# Reading an antibody's interface with BAF, substitution by substitution

The starting design is an antibody Fv resting against helices and neighbouring loops of BAF nuclear assembly factor 1, from Osteoglossocephalai. Every structure and outcome here is a computational prediction, and none comes from an assay.

Target sequence: MSSTSQKHKDFVAEPMGEKKVTALAGIGDALGKRLEDKGFDKAYVVLGQFLVLKKDEELFRDWLKDTCSANSKQQGDCYGCLREWCDSFL

Starting design: VH: EVQLQQSGPELVKPGASVKMSCKASGYDNDFTLYNWVKQSHGKSLEWIGRILLINDITFYNQKFKGKATLTVDKSSRTAHMELRSLTSADSALYFCVRALIWEVGVLDYWGQGTTVTVSS VL: DILLTQSPAILSVSPGERVSFSCRASQSVSKNLHWYQQRTNGSPRLVIKYASELESGIPSRFSGSGSGTDFTLSINSVESEDIADYYCQQNNGRQLTFGGGTKLEIK

In silico complex, binder last:
């Protein structure tokens, strides 16, 4: 990983619990609000979708784009965050 | 209220296989991990592995690879564990245990256990 | 595999006394350490998660502390219903391991 935010490091350091969706790397207040409006208010709900898509990067990035208008960097950051969390705990 | 109902005791001969079940009720969450834990006579606890209800993602304790096979039936919310090539060392109490995926590794509800007795 | 060592094997105390259970990990598990109570003929029951978080429905006389490699479960005033075996368990990574347990007896 060529650039890892503090947000990413904080998220993957422990089980996510009931953290808000904005705890995910790449998901700020604007994207978080759009996700919440569609029922994705907790990080674990987004994890659920990631797992339904079988951790497929292209499918997950497309879903995130379609669902909350995430740009390419935001898509990659969120994917990378969830992938690493799964490798560490799942 | 969550309940994990496990299948009844098994008396089996060495070399045989056994398949036990664990049915969840009183709770409706597709992001449930079913864990299996062996408890031997000395009361020691060993984690066998886990399986995710929604998509069958599995992870085994290295010690139990080849011994245990975990499966789930999503429609009936039933998890299964098969133990093969049984020996007297496999005689134990086997628990089915829930974890939620966002608190993976927190074993919050335990079934009543299935006793397996391997005797010649 | 991360080894969890519980000591002592048996704790014997009088009713109303404070008791502490020790769990030591062979390498850091951060706060990914959980405690279970198992009464005779019963299933284990989660008591403390993440080293110090009391599980819903568990009496407030139970508490937990520690991080890294050294962890403690405490009961500040032991009651007869607390007679049980107590286990620590870690999930710092993908594999879960349990300690060998500590039996609590009431004199």
């Amino acid at each position: 990983m060529s650039s890892t935010s503090q947000k990413h490091k904080d998220f993957v350091a422990e089980p996510m619990g009931e953290k808000k969706v904005t705890a995910l790397a790449g998901i700020g207040d604007a994207l978080g609000k759009r996700l919440e409006d569609k029922g994705f208010d907790k990080a674990y709900v987004v994890l659920g979708q990631f797992l339904v898509l079988k951790k497929d990067e292209e499918l997950f990035r497309d879903w995130l784009k379609d669902t909350c208008s995430a740009n390419s960097k935001q898509q990659g950051d969120c994917y990378g965050c969830l992938r690493e969390w799964c490798d560490s705990f799942l | 209220e969550v309940q994990l109902q496990q299948s009844g005791p098994e008396l089996v001969k060495p070399g045989a296989s056994v398949k036990m079940s664990c049915k969840a009720s009183g709770y409706d969450n597709d992001f449930t991990l079913y864990n299996w834990v062996k408890q031997s006579h000395g009361k020691s606890l060993e984690w066998i592995g886990r399986i995710l209800l929604i998509n069958d993602i599995t992870f085994y304790n290295q010690k139990f690879k080849g011994k245990a096979t975990l499966t789930v039936d999503k429609s009936s919310r039933t998890a299964h564990m098969e133990l093969r090539s049984l020996t007297s060392a496999d005689s134990a109490l086997y628990f089915c245990v829930r974890a939620l995926i966002w608190e993976v590794g927190v074993l919050d509800y335990w079934g009543q256990g299935t006793t397996v007795t391997v005797s010649s | 595999d991360i080894l969890l060592t519980q000591s002592p094997a048996i704790l014997s105390v009088s009713p109303g006394e404070r008791v502490s259970f020790s769990c030591r990990a062979s390498q850091s598990v951060s706060k990914n350490l959980h405690w279970y109570q198992q009464r005779t003929n019963g299933s284990p029951r989660l008591v403390i998660k993440y080293a110090s978080e009391l599980e819903s429905g568990i009496p407030s006389r139970f508490s937990g502390s520690g991080s890294g490699t050294d962890f403690t479960l405490s009961i500040n005033s032991v009651e007869s219903e607390d007679i049980a075996d107590y286990y620590c368990q870690q999930n710092n990574g993908r594999q879960l391991t349990f300690g060998g347990g500590t039996k609590l007896e009431i004199k």

H: and L: mark the antibody's heavy and light chains, and unprefixed residues belong to the target. Numbering is sequential along each chain.

In CDR-H3, H:Ile101 lies against Leu47 and Leu51, H:Trp102 against Gly17 and Tyr44, and H:Val104 against Phe89. H:Phe31 covers Gly48, H:Leu33 meets Leu90, and H:Ile54 meets Val52. H:Arg50 hydrogen-bonds to the backbone of Phe89 and Leu90, and H:Asn55 to that of Leu51. From the light chain, L:Tyr50 reaches Pro15, while L:Arg94 touches Asp87 and Leu90.

Each mutant is built on, and compared with, the best design so far: the incumbent.

## 1. H:F31L and H:W102M

Do these substitutions make a better binder?

Result: Yes, the prediction is that they do, and both carry forward.

H:Leu31 keeps Gly48 and adds Tyr44. H:Met102 preserves the tryptophan's contacts with Gly17 and Tyr44, including its backbone hydrogen bond to Gly17, and H:Val104 gains Pro15. Slimmer, flexible side chains may settle more easily here, though neither can take the credit alone.

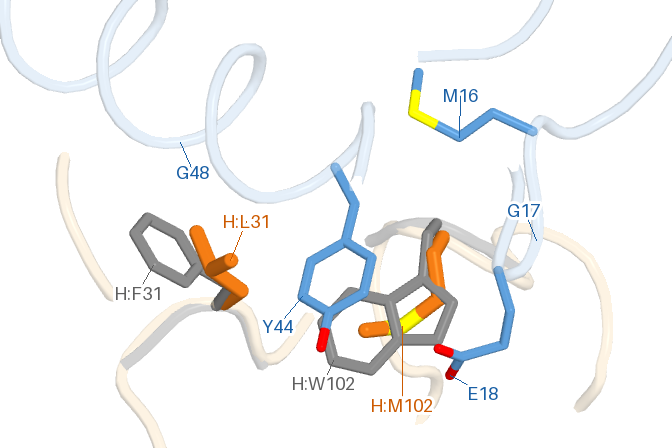
H:W102M and H:F31L near Gly17, Tyr44 and Gly48, with old side chains gray, new ones orange and target residues blue. The close-ups each come from a single predicted structure, whose polar contacts are dashed; the text follows the consensus of the predictions, so the two can differ.

## 2. H:V104L

What is the expected outcome relative to the incumbent?

Result: Binding is likely much impaired.

This CDR-H3 valine touches Pro15, Trp85 and Phe89. Leucine keeps the aromatic pair and trades Pro15 for Leu90. Its extra length may fit poorly, but the contacts alone do not explain so large a drop.

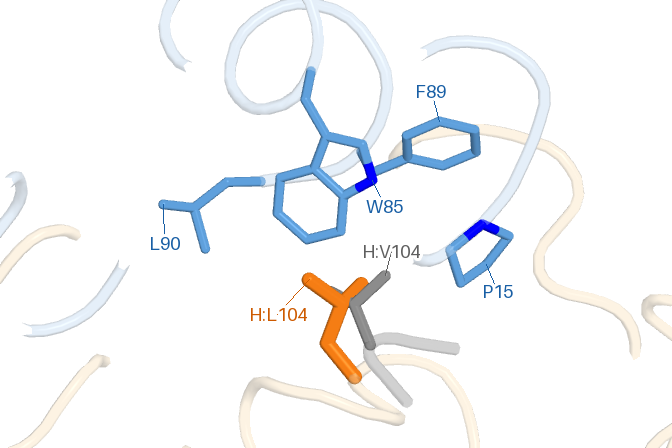
H:V104L beside Pro15, Trp85, Phe89 and Leu90.

## 3. H:V104Y

How does this affect binding?

Result: Strongly negative, in the prediction.

The mutant cannot be placed reliably on the target. A tyrosine ring probably needs more room than valine occupies beside Trp85 and Phe89.

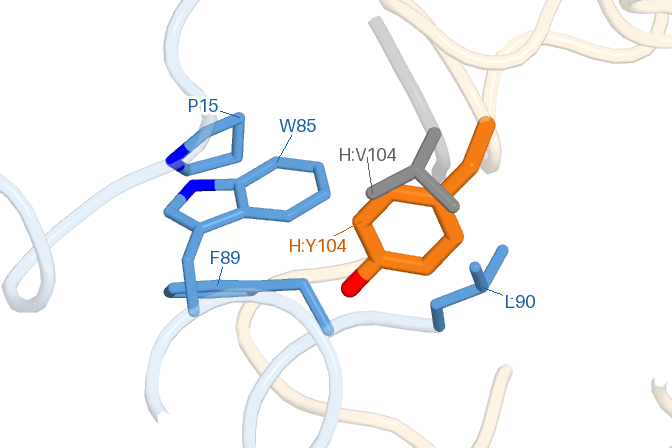
H:V104Y beside Pro15, Trp85, Phe89 and Leu90.

## 4. H:L31Y and L:G93P

Keep, cut, or indifferent?

Result: Cut; predicted binding worsens sharply.

H:Tyr31 retains Tyr44 and Gly48, while L:Pro93 in CDR-L3 only grazes Ser88. H:Leu33 and H:Arg50 both lose Leu90, despite new contacts from H:Phe59 to Leu90 and L:Asn91 to the Phe89 backbone. Replacing flexible glycine with proline could distort the loop, but the substitutions are not separated.

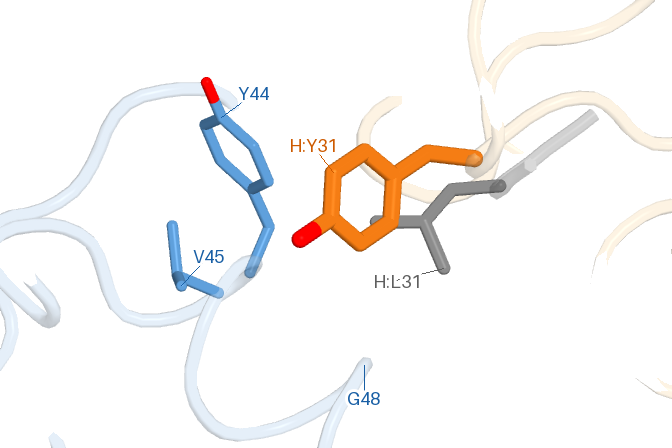
H:L31Y near Tyr44, Val45 and Gly48.

## 5. H:L31K and H:N55F

Does this pair improve the binder?

Result: No, it is predicted to be far worse.

No dependable binding arrangement emerges. Lysine brings charge where leucine met Tyr44 and Gly48, and phenylalanine lacks the amide of the asparagine that bonded to Leu51. Either could contribute.

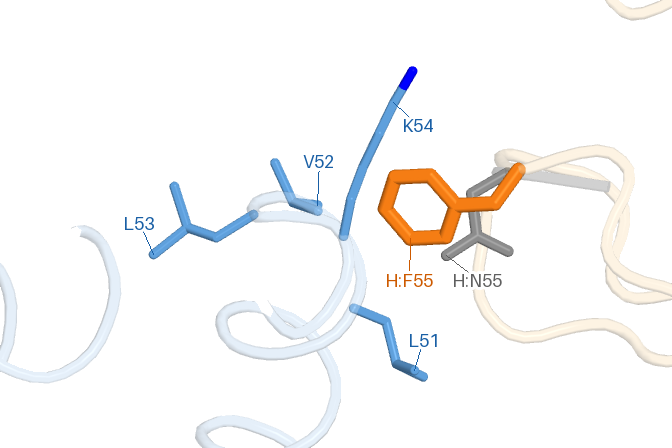
H:N55F near Leu51, Val52 and Lys54, with the mutant laid onto the earlier design's pose.

## 6. H:L33W

How should this compare with the incumbent?

Result: Expect much weaker binding.

The CDR-H1 leucine rests against Leu90. With tryptophan, the position of the antibody becomes uncertain, suggesting that the bulky indole does not fit.

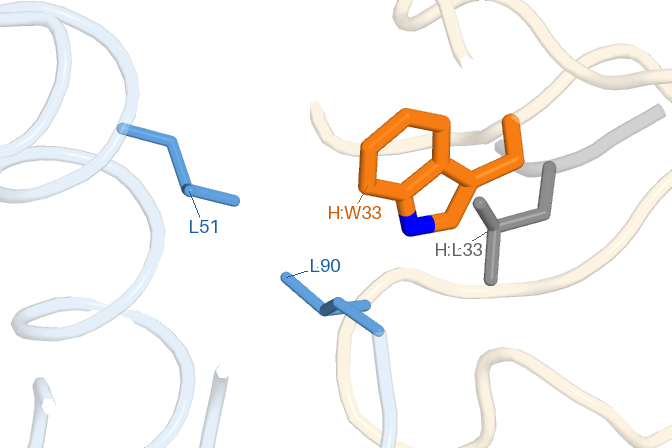
H:L33W near Leu51 and Leu90.

## 7. L:N32V

What is the impact on binding?

Result: Most likely a large negative one.

This CDR-L1 asparagine only brushes Pro15 and Phe89. Valine still brushes Pro15, but H:Val104 loses its own contact there. The asparagine may help support CDR-H3, though these small changes leave the size of the loss unexplained.

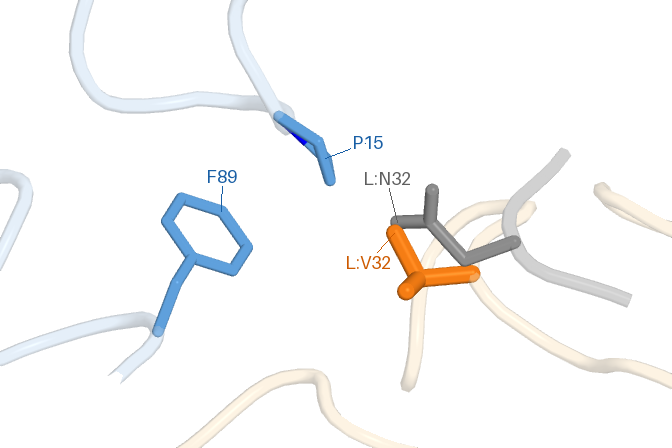
L:N32V beside Pro15 and Phe89.

## 8. H:N55P

Is this one to keep or cut?

Result: Indifferent; predicted binding is about flat, so the incumbent stays.

Proline gives up the CDR-H2 hydrogen bond to Leu51 and makes no lasting target contact. H:Leu52 also loses Leu51. Apparently that bond is dispensable in this design.

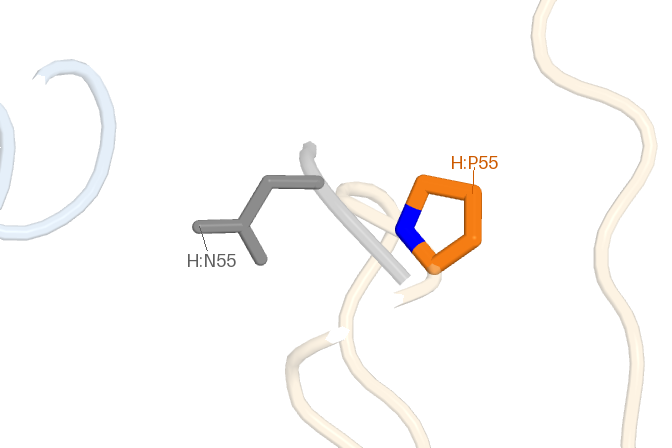
H:N55P, with the old binder laid onto the new pose and no target residue close enough to draw.

## 9. H:V104P

Does proline here make a better binder?

Result: Yes, according to the prediction, and this mutant becomes the incumbent.

Proline keeps Trp85 and Phe89 and exchanges Pro15 for Leu90. H:Ile101 gains contact with Leu51 and L:Tyr50 with Pro15. Meanwhile H:Leu31 loses Gly48, H:Ile54 loses Val52, H:Arg50 loses its Phe89 bond, and L:Arg94 nears the similarly charged Lys55.

Leucine reached the same three residues and fared badly, so the explanation may lie in proline's compactness or its stiffening of CDR-H3.

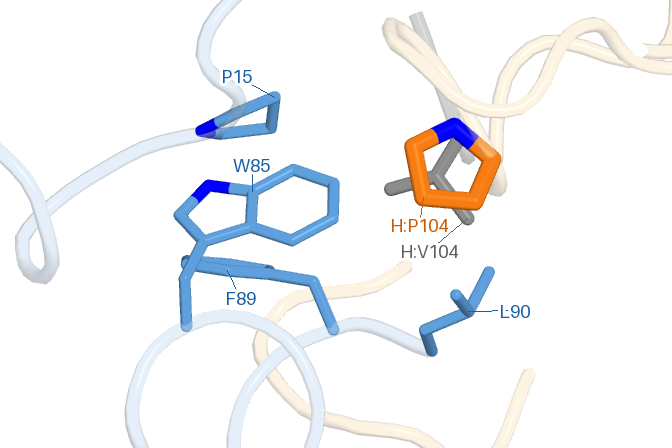
H:V104P beside Pro15, Trp85, Phe89 and Leu90.

## 10. L:Y50W

What outcome is expected against the incumbent?

Result: Binding is likely impaired.

The CDR-L2 tyrosine sits against Pro15, whereas tryptophan hardly reaches it. Aromatic rings often pair well with proline, but the larger one seems to sit less snugly. L:Arg94 gains Ser88 without making up the difference.

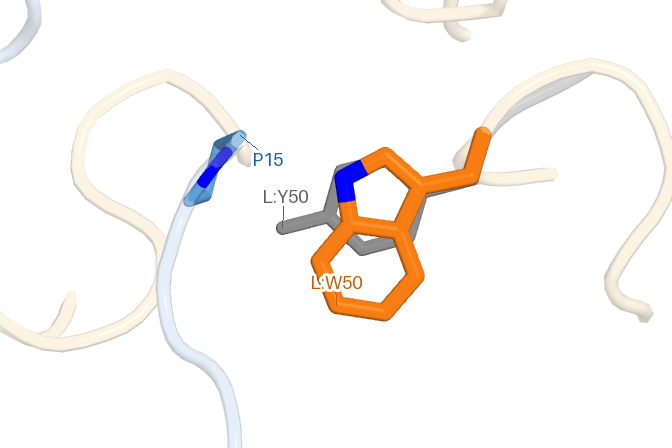
L:Y50W beside Pro15.

## 11. L:N32Y and L:R94E

How would you describe their effect on binding?

Result: Severely negative, most likely.

The complex has no reliable placement. L:Arg94 had touched Asp87 and Leu90 and bonded to the Leu90 backbone. Glutamate might suit nearby Lys55 but could repel Asp87, while tyrosine could crowd Pro15 and Phe89. Their effects cannot be disentangled.

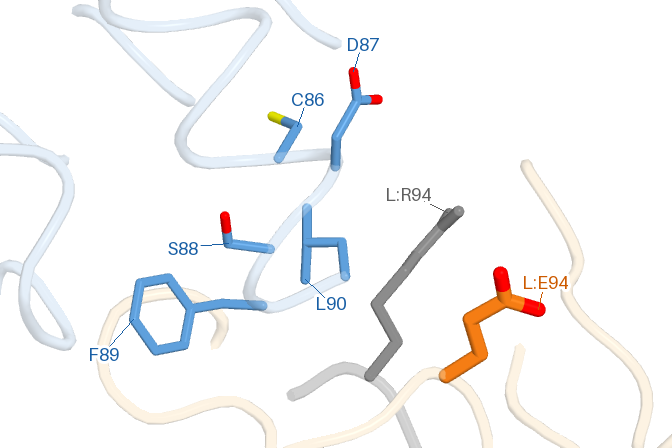
L:R94E near Asp87, Ser88, Phe89 and Leu90.

## 12. H:I57E

What's the call: keep, cut, or indifferent?

Result: Keep; predicted binding improves greatly, giving a new incumbent.

This CDR-H2 isoleucine only skims Leu51. Glutamate forms a salt bridge with Lys55, plausibly turning an underused position into an anchor. Nearby, H:Ile54 gains Gly48 and Leu51, and H:Leu52 picks up Leu90 as H:Leu33 and H:Arg50 lose their packing against it.

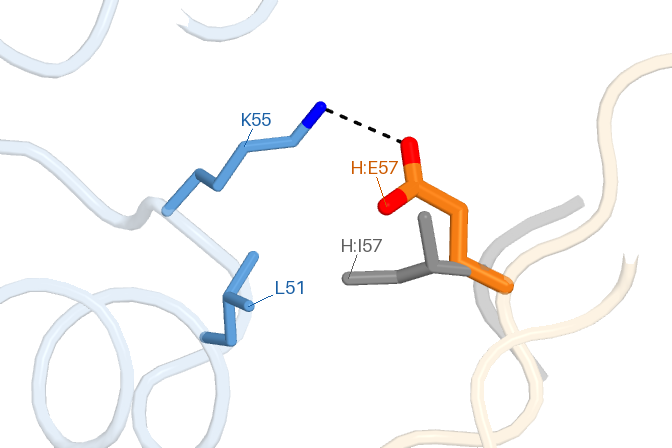
H:I57E near Leu51 and Lys55.

## 13. L:R94W

Does tryptophan here improve the binder?

Result: No, the modelled binding is worse.

Tryptophan removes the like-charge pairing with Lys55, keeps the backbone bond to Ser88, and touches Phe89 and Leu90. However, it loses Asp87, and H:Phe59 replaces H:Leu52 against Leu90. Arginine may suit the acidic Asp87 well enough to outweigh any repulsion.

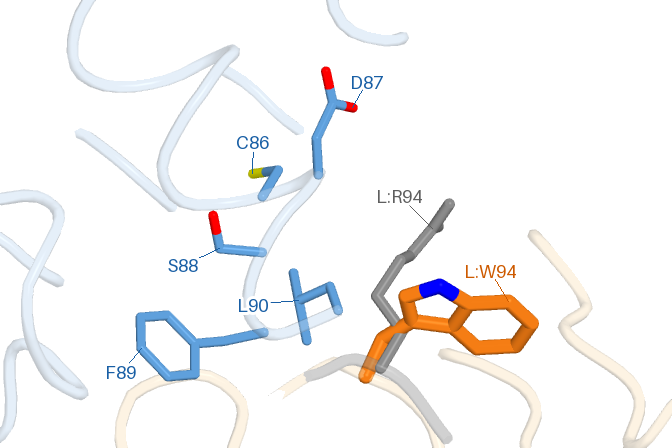
L:R94W near Asp87, Ser88, Phe89 and Leu90.

## 14. H:R50L and H:I101V

How is this pair expected to fare against the incumbent?

Result: Binding is likely far weaker.

H:Val101 still meets Leu47 and Leu51, but H:Leu50 cannot make arginine's hydrogen bond to the Leu90 backbone. H:Leu52 loses Leu90 too, while L:Arg94 shifts to a salt bridge with Asp87. The missing bond is a plausible cause, although the shorter valine may also matter.

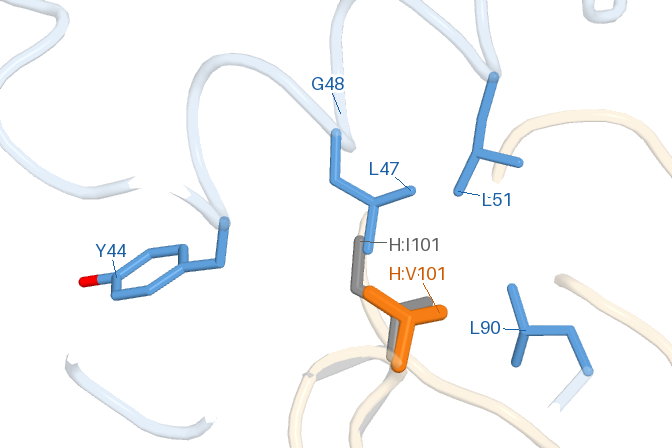
H:I101V near Leu47, Leu51 and Leu90.

## 15. H:L31Y and L:G93D

What do these do to binding?

Result: Very little, most likely; the incumbent remains.

H:Tyr31 meets Tyr44 as leucine did, and L:Asp93 just grazes Ser88. L:Arg94 moves away from Lys55, gaining Phe89 and a bond to the Asp87 backbone. Tolerance of tyrosine here casts suspicion on L:G93P in mutant 4, though the incumbent has since changed.

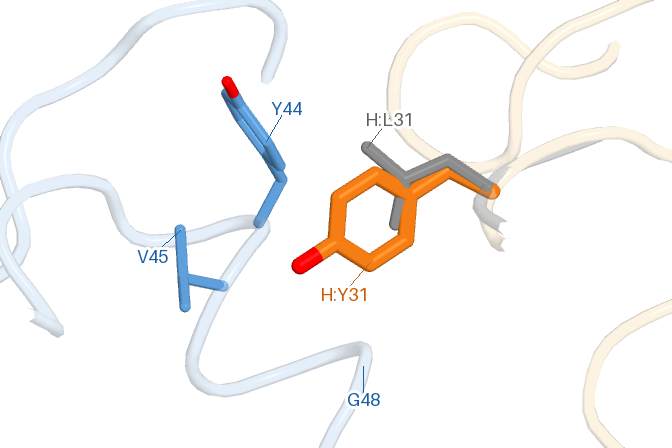
H:L31Y near Tyr44, Val45 and Gly48.

## 16. H:N55F

Keep it, cut it, or shrug?

Result: Cut; computed binding worsens.

Phenylalanine retains asparagine's contacts with Leu51 and Lys54 but drops the hydrogen bond. H:Leu52 also loses Leu51, and H:Ile54 loses Gly48. Since proline shed that bond harmlessly in an earlier incumbent, the ring's bulk may be the greater problem.

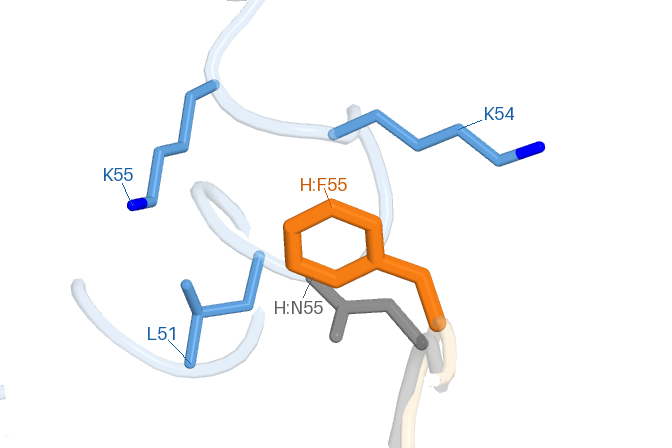
H:N55F near Leu51, Lys54 and Lys55.

## 17. H:R50S and H:L52T

Do these smaller side chains make a better binder?

Result: No, a worse one is predicted.

Serine loses the Leu90 backbone bond, and threonine scarcely reaches Leu51 where leucine met both Leu51 and Leu90. H:Phe59 and H:Ile101 pick up Leu90, apparently too little compensation for the lost bond and hydrophobic cover together.

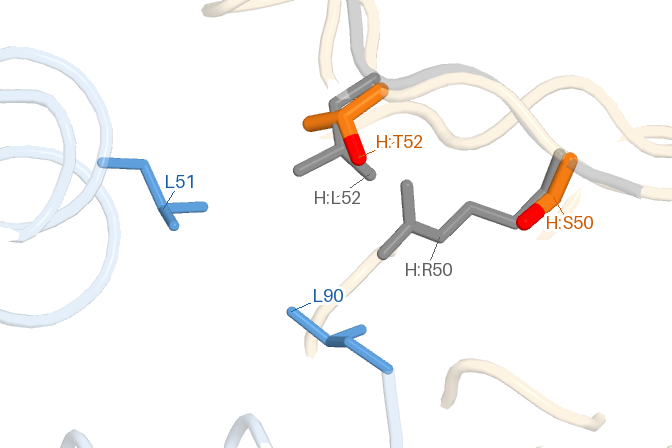
H:L52T and H:R50S near Leu51 and Leu90.

## 18. H:I101R and L:N32L

What is the outlook relative to the incumbent?

Result: Binding is likely much impaired.

The antibody finds no trustworthy position. Arginine puts a charge where isoleucine met the hydrophobic Leu47 and Leu51, and leucine replaces the polar asparagine beside Pro15. Either change could be responsible.

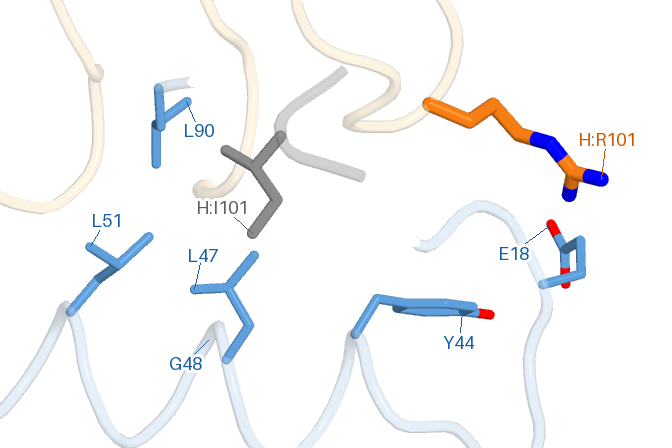
H:I101R near Tyr44, Leu47 and Leu51, with the mutant laid onto the earlier design's pose.

## What this target wants

The best design is mutant 12, carrying H:F31L, H:W102M, H:V104P and H:I57E. Its modelled interface is confident, and its predicted binding is far better than the start's.

Final design: VH: EVQLQQSGPELVKPGASVKMSCKASGYDNDLTLYNWVKQSHGKSLEWIGRILLINDETFYNQKFKGKATLTVDKSSRTAHMELRSLTSADSALYFCVRALIMEPGVLDYWGQGTTVTVSS VL: DILLTQSPAILSVSPGERVSFSCRASQSVSKNLHWYQQRTNGSPRLVIKYASELESGIPSRFSGSGSGTDFTLSINSVESEDIADYYCQQNNGRQLTFGGGTKLEIK

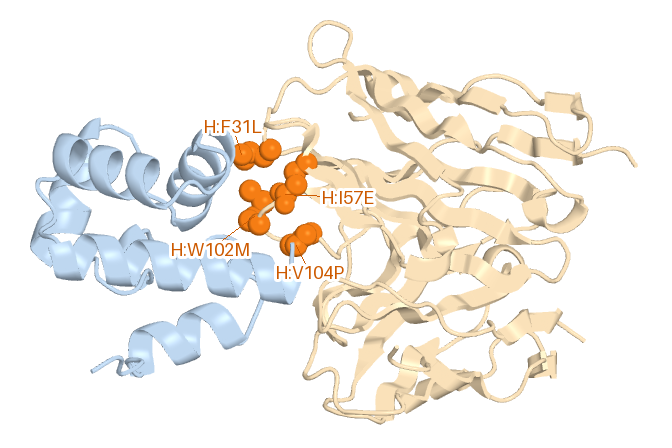
The whole final complex, with the target pale blue, the binder pale orange and side chains that differ from the start as orange spheres.

The predictions favor modest hydrophobic side chains over the helices: H:Leu31 and H:Met102 at Tyr44, with H:Leu52, H:Ile54 and H:Ile101 around Leu51. Compact H:Pro104 suits Trp85, Phe89 and Leu90.

They also favor well-placed polar groups, most clearly H:Glu57 opposite Lys55. H:Arg50 at the Leu90 backbone looks worth keeping, though it is only replaced in paired substitutions. So do L:Arg94 beside Asp87, and L:Asn32 and L:Tyr50 on the Pro15 side.

Avoid added bulk: the predictions disfavor leucine or tyrosine at H:104, tryptophan at H:33, L:50 or L:94, and phenylalanine at H:55. More tentatively, avoid positive charge at the hydrophobic H:31 and H:101 positions, and proline at L:93.